Changing a minibinder against a Planctomycetaceae transport-associated protein

Our target was a transport-associated protein from a Planctomycetaceae bacterium, possibly a single domain of it.

Target sequence: MTIREDRVDLADEIQTALQLNPYLTRNGVRCETKQGCVTLHGEVNSFFQKQMATETLRKLRGIEEIDNQLTVNWE

Starting binder sequence: SIEEMMAQMSPRERRAFREATRIVRRILRESEDAARRILREAKRALRAGRRPLGPALLLALREIVREHGIRPSKEIINYMADYVMFVAASQ

In silico complex, binder last:
């Protein structure tokens, strides 16, 4: 059973998806992956953006859990 | 969904968000001109890519609330923009 142990491309896929999302900025969102669990860090400018980050990751395969720790800073 | 977005808010933030949605709904009901301006700016923000809550939408909301004699806090304006963006994205 290797599907959870082989996440070689997962972090790259996540970063690419976040960079391509028109609602997010490259400098505002970073991710960490650990055995299918993804944690999002950074700042966004609205709760709309925070929710869009989660929805972007839901489209990907191989993610078991999303822990969205983004903070909202309107400034 | 709006429900998922609200689930990520504290009880205090949810109360502010509900106030913001009440203001937006009132404006949309009472002024066709404001409704068209708000929706147009929200759709432009959705299409603009890397700036989903652009300054044009925030400026339009500030002008419209001032025209209606309402002076909500900066926080409430930001929540109004969040709500409008979700409404526009649902269409």

All structures and effects here came from a prediction model and may not reflect real binding.

We began with P52G, at a binder loop proline that only grazed the target's Gln49. The change left predicted binding about as it was, so the baseline stayed. Glycine grazed the same residue, suggesting that the proline ring contributed little.

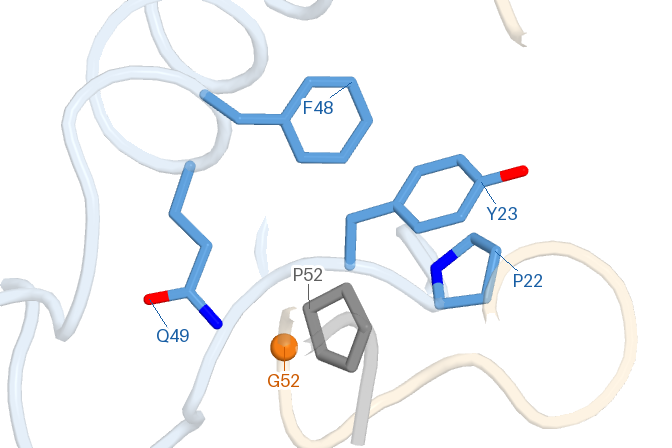
P52G near target Pro22, Tyr23, Phe48 and Gln49, with the old side chain gray, the new one orange and the target's residues blue. These views use one predicted model apiece and draw its polar contacts as dashes; the discussion ignores those that don't recur across predictions.

Next came E75R, where the binder's glutamate lay against target Trp74. The computed outcome was essentially no change, and we kept the baseline. Arginine scarcely reached the tryptophan, so that contact was probably dispensable.

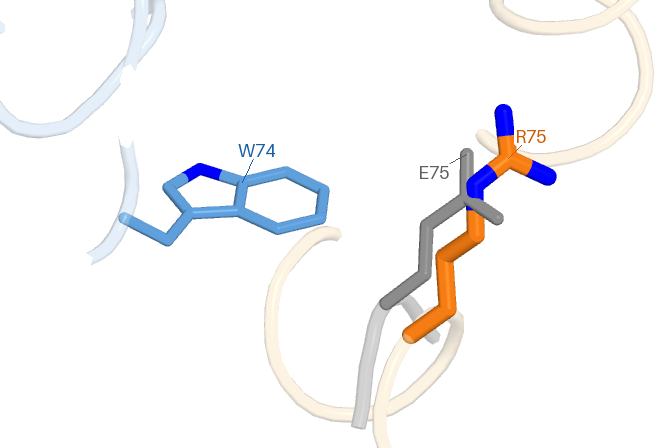
E75R beside target Trp74.

Now consider F86M. The binder's phenylalanine, in its last helix, rested on target Phe48, Gln51 and Met52. The change seemed to help modelled binding greatly, and it became the baseline. Methionine kept all three partners, while binder Met5 gained target Gln51 and binder Glu13 gained target Phe47. A flexible hydrophobic chain may have fitted this patch better than a rigid ring.

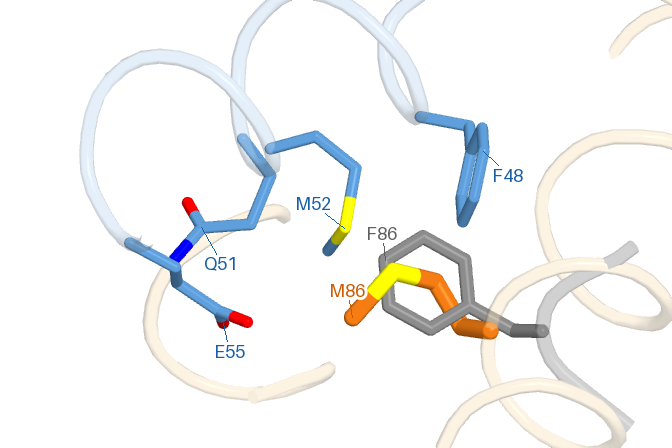
F86M with target Phe48, Gln51, Met52 and Glu55.

We then had E4N, E13T, R50L and M85Q together. Binder Glu4 had hydrogen-bonded to target Gln51 and formed a salt bridge with Arg58, close to the like-charged Glu55. Binder Glu13, Arg50 and Met85 had met target Phe47, Pro22 (faintly) and Phe48, respectively. Predicted binding was far worse than the baseline's. The model could not place this variant reliably, and no single change could be blamed.

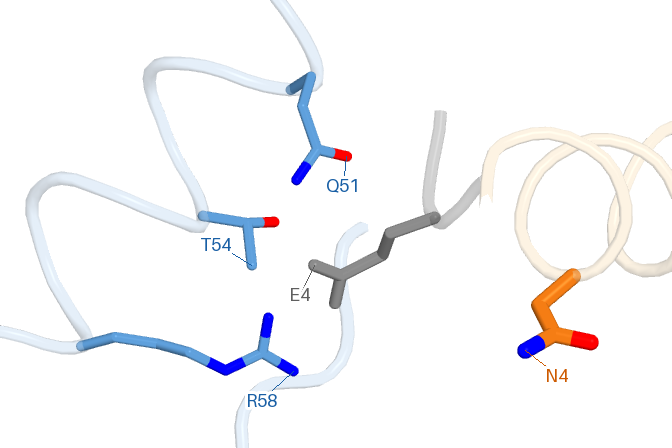
E4N overlaid on the earlier design's pose, with target Gln51, Thr54 and Arg58.

D82E lengthened an aspartate in the binder's last helix, which touched target Phe47 and hydrogen-bonded to the backbone of Phe47 and Phe48. Once it was introduced, the predicted interaction strengthened, and we carried it forward. Glutamate kept those bonds, added one to target Trp74 and lay against Ser46. Binder Pro52 and Leu53 also gained contacts, though Glu13 and Met86 each lost one. The extra carbon plausibly let one carboxylate reach both the backbone and the tryptophan.

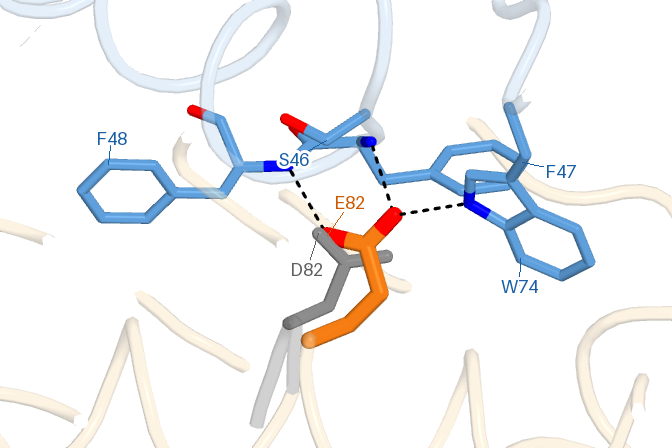
D82E with target Ser46, Phe47, Phe48 and Trp74.

Farther along that helix, A89E replaced an alanine resting on target Phe48. It sharply weakened predicted binding and was set aside. No dependable pose emerged, so there were no contacts to explain why.

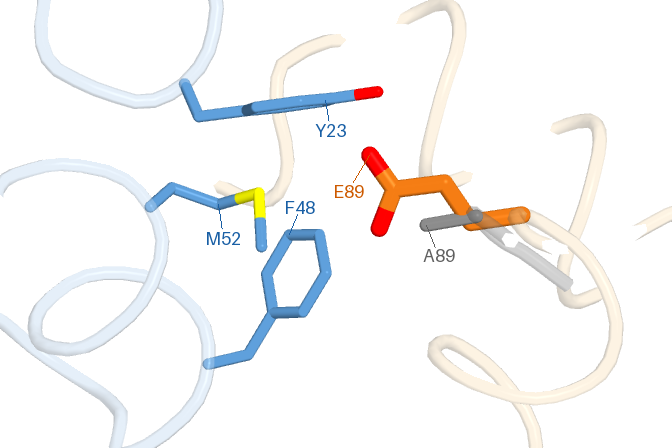
A89E overlaid on the earlier design's pose, with target Tyr23, Phe48 and Met52.

The next variant combined M5Y, T21L, N78D and M86E. Binder Met5 had touched target Phe47 and Gln51, Asn78 had touched Trp74, and Met86 had touched Phe48 and Met52; Thr21 had no steady partner. The computed outcome was a steep decline, with no credible pose. A charge on the hydrophobic patch under position 86 was one suspect, though it was never tested alone.

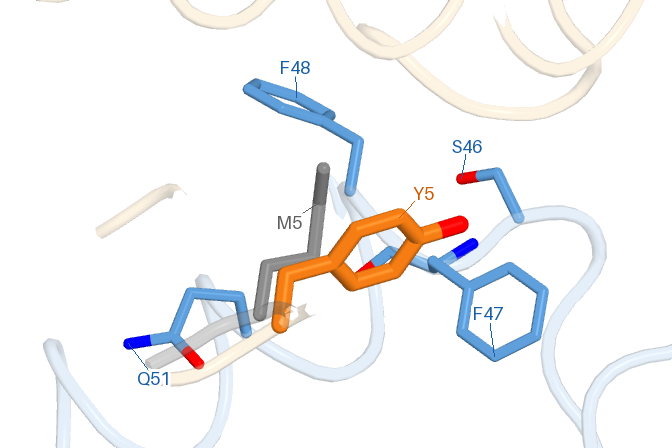
M5Y overlaid on the earlier design's pose, with target Ser46, Phe47, Phe48 and Gln51.

Then came E4M, E13R, N78L and E82L. Binder Glu4 and Glu82 held the polar bonds we have seen, Glu13 brushed target Phe47, and Asn78 leaned on Trp74. This set seemed to hurt modelled binding badly, leaving the binder's placement uncertain. Methionine and leucine could not have replaced the glutamates' bonds, which may have contributed.

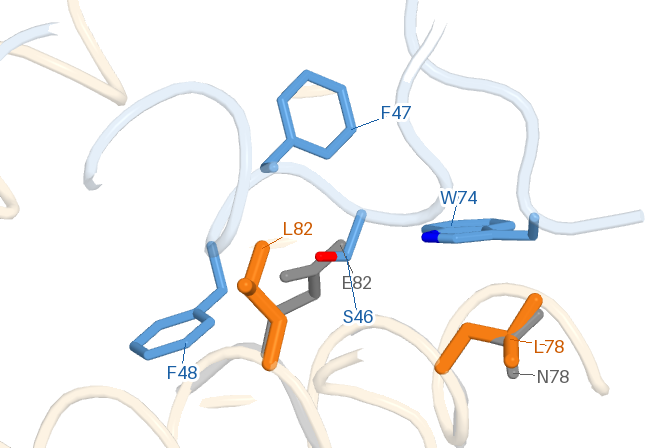
E82L and N78L overlaid on the earlier design's pose, with target Ser46, Phe47, Phe48 and Trp74.

Y79A removed a binder ring that lay against target Phe47 and Trp74. Predicted binding was worse than the baseline's. Alanine lost Phe47 and hardly reached Trp74, and binder Leu53 lost the tryptophan too. New contacts from binder Glu13 and Glu82 apparently could not make up for the aromatic packing.

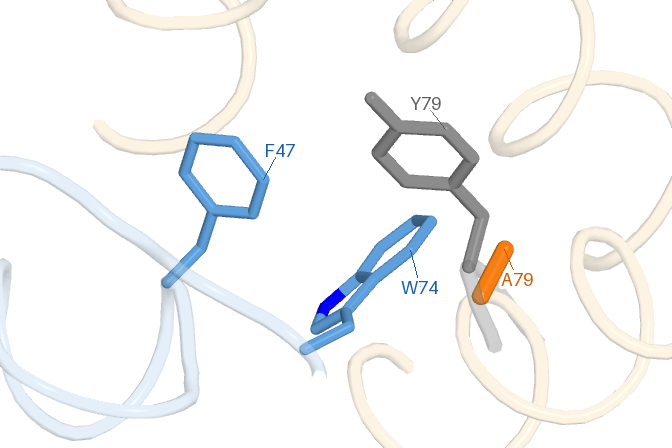
Y79A with target Phe47 and Trp74.

Back in the binder's first helix, E4W replaced the glutamate bonded to target Gln51 and Arg58. With it, the modelled interaction weakened greatly. Tryptophan lay against target Gln51 and Glu55 but made neither bond. Binder Ser1 lost its backbone hydrogen bond to Glu55, and binder Pro52 and Met85 came off target Phe48, suggesting that the bulky ring disturbed the wider fit.

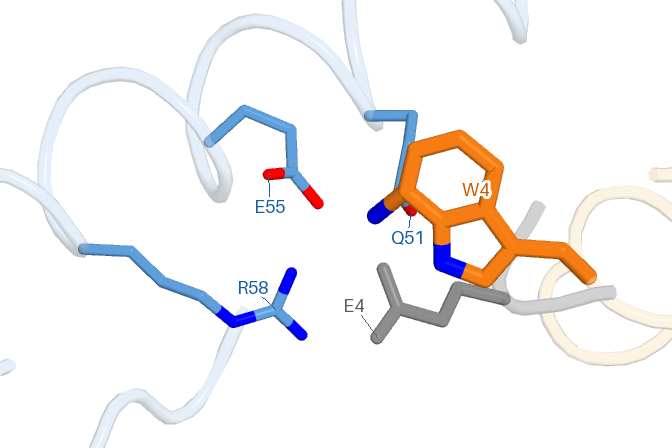
E4W with target Gln51, Glu55 and Arg58.

We returned to P52G, with the binder's proline now resting on target Phe48 and Gln49. It left predicted binding roughly unaltered and was not adopted. Glycine just skimmed target Asn45, Ser46 and Gln49, while binder Met86 regained Gln51, perhaps offsetting the lost packing.

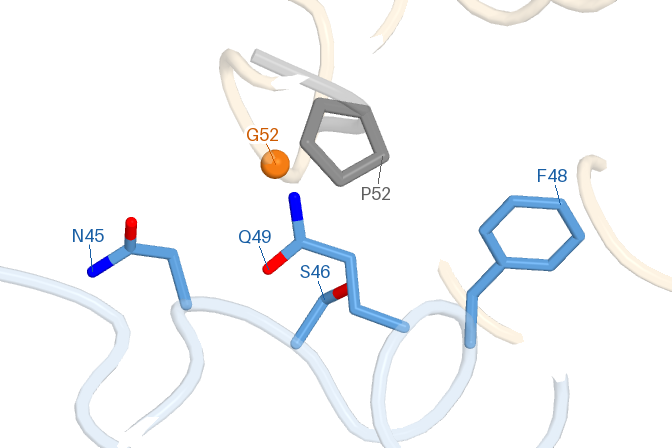
P52G with target Asn45, Ser46, Phe48 and Gln49.

E4T put a small polar residue in place of the binder glutamate that reached target Gln51 and Arg58. The computed outcome was a decline. Threonine kept the hydrogen bond to Gln51 but lost the salt bridge, and binder Met86 lost target Met52. Taken with the tryptophan result, this suggested that pairing with Arg58 mattered.

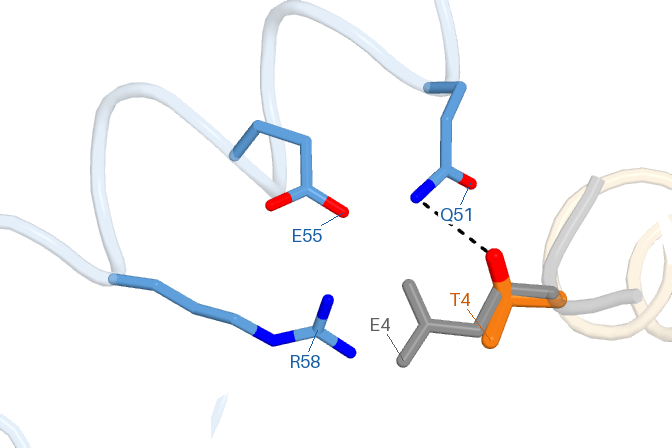
E4T with target Gln51, Glu55 and Arg58.

Now take M5I, E13L, P52N and E82Y. Binder Met5 and Glu13 had met target Phe47, the latter faintly; Pro52 had met Phe48 and Gln49; and Glu82 had bonded to the target backbone and Trp74. The combination seemed very harmful to predicted binding, and no reliable pose was found. Tyrosine may have been ill suited to the carboxylate's site, but the other changes clouded that reading.

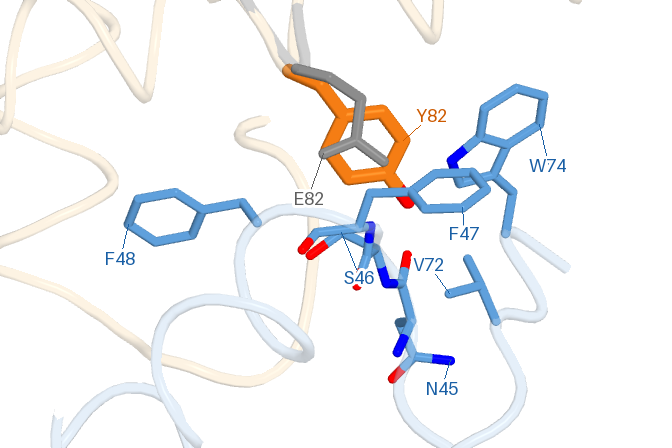
E82Y overlaid on the earlier design's pose, with target Asn45, Ser46, Phe47, Phe48, Val72 and Trp74.

Another variant carried M5K, P52Y, E75M and N78V. Binder Met5 had touched target Phe47 and Gln51, Pro52 had touched Phe48 and Gln49, and Glu75 and Asn78 had both touched Trp74. Modelled binding fell far below the baseline's. Without a trustworthy pose, the cause remained open.

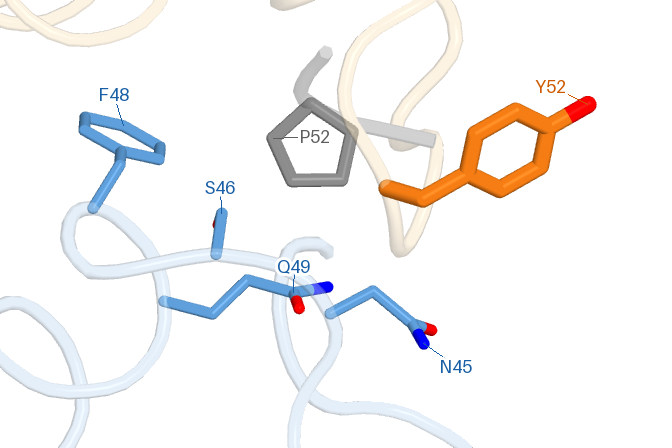
P52Y overlaid on the earlier design's pose, with target Asn45, Ser46, Phe48 and Gln49.

M5Q, L46M, G49M and E82F followed. Alongside the familiar contacts of binder Met5 and Glu82, Leu46 had rested on target Tyr23 and Phe48, and Gly49 had grazed Pro22. Once these were introduced, the predicted interaction weakened severely, and the model could not settle on a placement. Phenylalanine offered no hydrogen bonds at position 82, a possible cause among several.

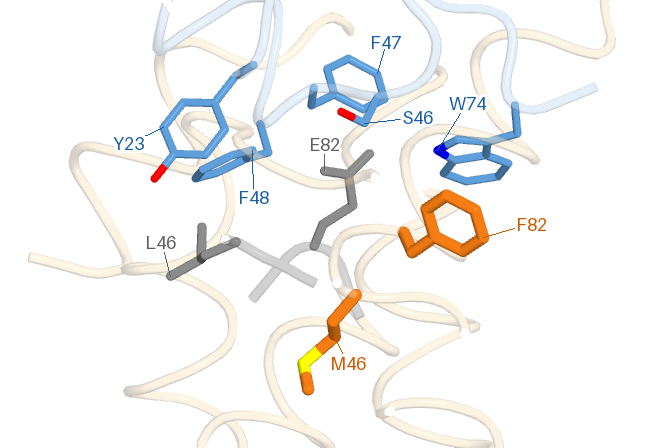
E82F and L46M overlaid on the earlier design's pose, with target Tyr23, Ser46, Phe47, Phe48 and Trp74.

Next were A48E, P52G, P72V and A89E. Binder Ala48 and Pro72 had no steady target contact, Pro52 lay on target Phe48 and Gln49, and Ala89 lay on Phe48. Together they strengthened predicted binding, giving a new baseline. Binder Glu48 and Val72 still had no steady partners and Gly52 made only glancing contact, but Glu89 now lay against target Tyr23, Phe48 and Met52. Remember that A89E alone had fared very poorly and P52G alone had been neutral. The benefit apparently depended on the combination or on the untested pair, and the contacts did not say which.

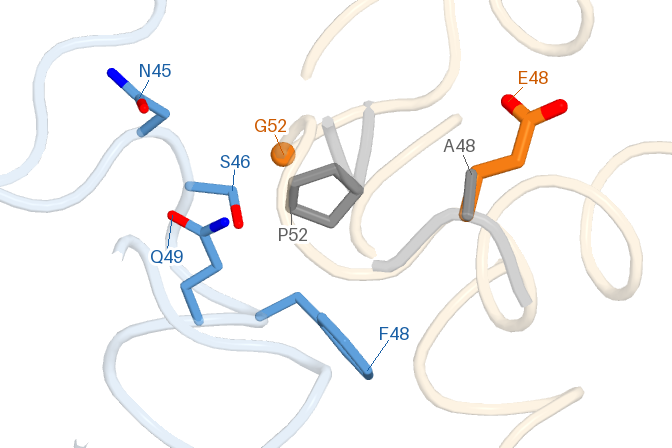
P52G and A48E with target Asn45, Ser46, Phe48 and Gln49.

From there came M6E, G52D, E82D and E89A. Binder Met6 had no steady partner, Gly52 skimmed target Asn45, Ser46 and Gln49, and Glu82 and Glu89 made the contacts just described. The computed outcome was a decline, so the baseline stood. Binder Glu6 and Asp52 held no steady contacts. Asp82 kept the backbone bonds but lost the hydrogen bond to target Trp74, and Ala89 retained only Phe48. That agreed with the earlier preference for glutamate at 82, without isolating it.

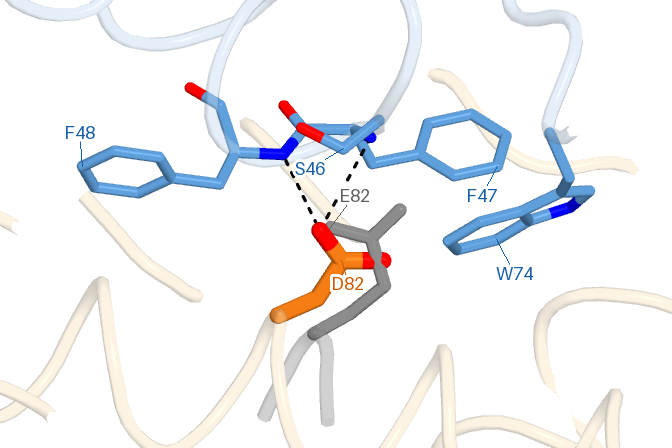
E82D with target Ser46, Phe47, Phe48 and Trp74.

The best design therefore carried A48E, P52G, P72V, D82E, F86M and A89E. It was predicted to bind far better than the start, with a confidently modelled interface.

Final binder sequence: SIEEMMAQMSPRERRAFREATRIVRRILRESEDAARRILREAKRALREGRRGLGPALLLALREIVREHGIRVSKEIINYMAEYVMMVAESQ

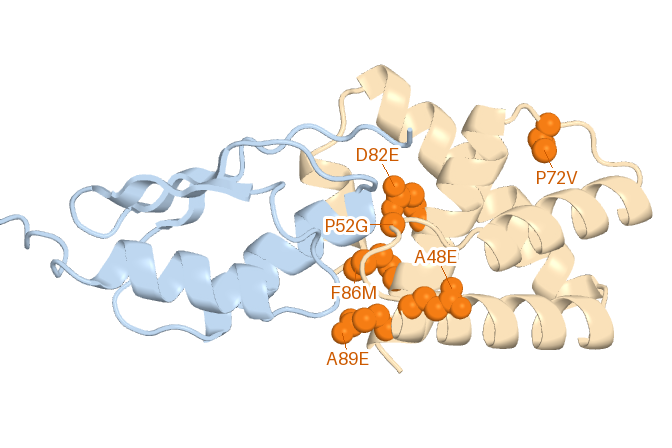
The final complex, with the target pale blue, the binder pale orange and the side chains that differ from the start as orange spheres.

So what did this target want? The predictions favored covering its Phe47, Phe48, Met52 and Trp74, largely from the binder's last helix. Single changes supported flexible methionine over phenylalanine at binder position 86, tyrosine over alanine at 79, and a glutamate at 82 long enough to bond with both the target backbone and Trp74. They also favored glutamate at binder position 4, paired with target Gln51 and Arg58.

Binder Met5, Leu46, Leu53 and Met85 supplied further packing, and in the final model binder Arg50 hydrogen-bonded to the backbone of target Gln19 and Leu24, though none was changed alone. Binder position 52 tolerated glycine and 75 tolerated arginine, while glutamate at 89 was favored only in company. The predictions argued against losing the ring at 79 or the acid at 4 and, less directly, against hydrophobic or aromatic residues at 82.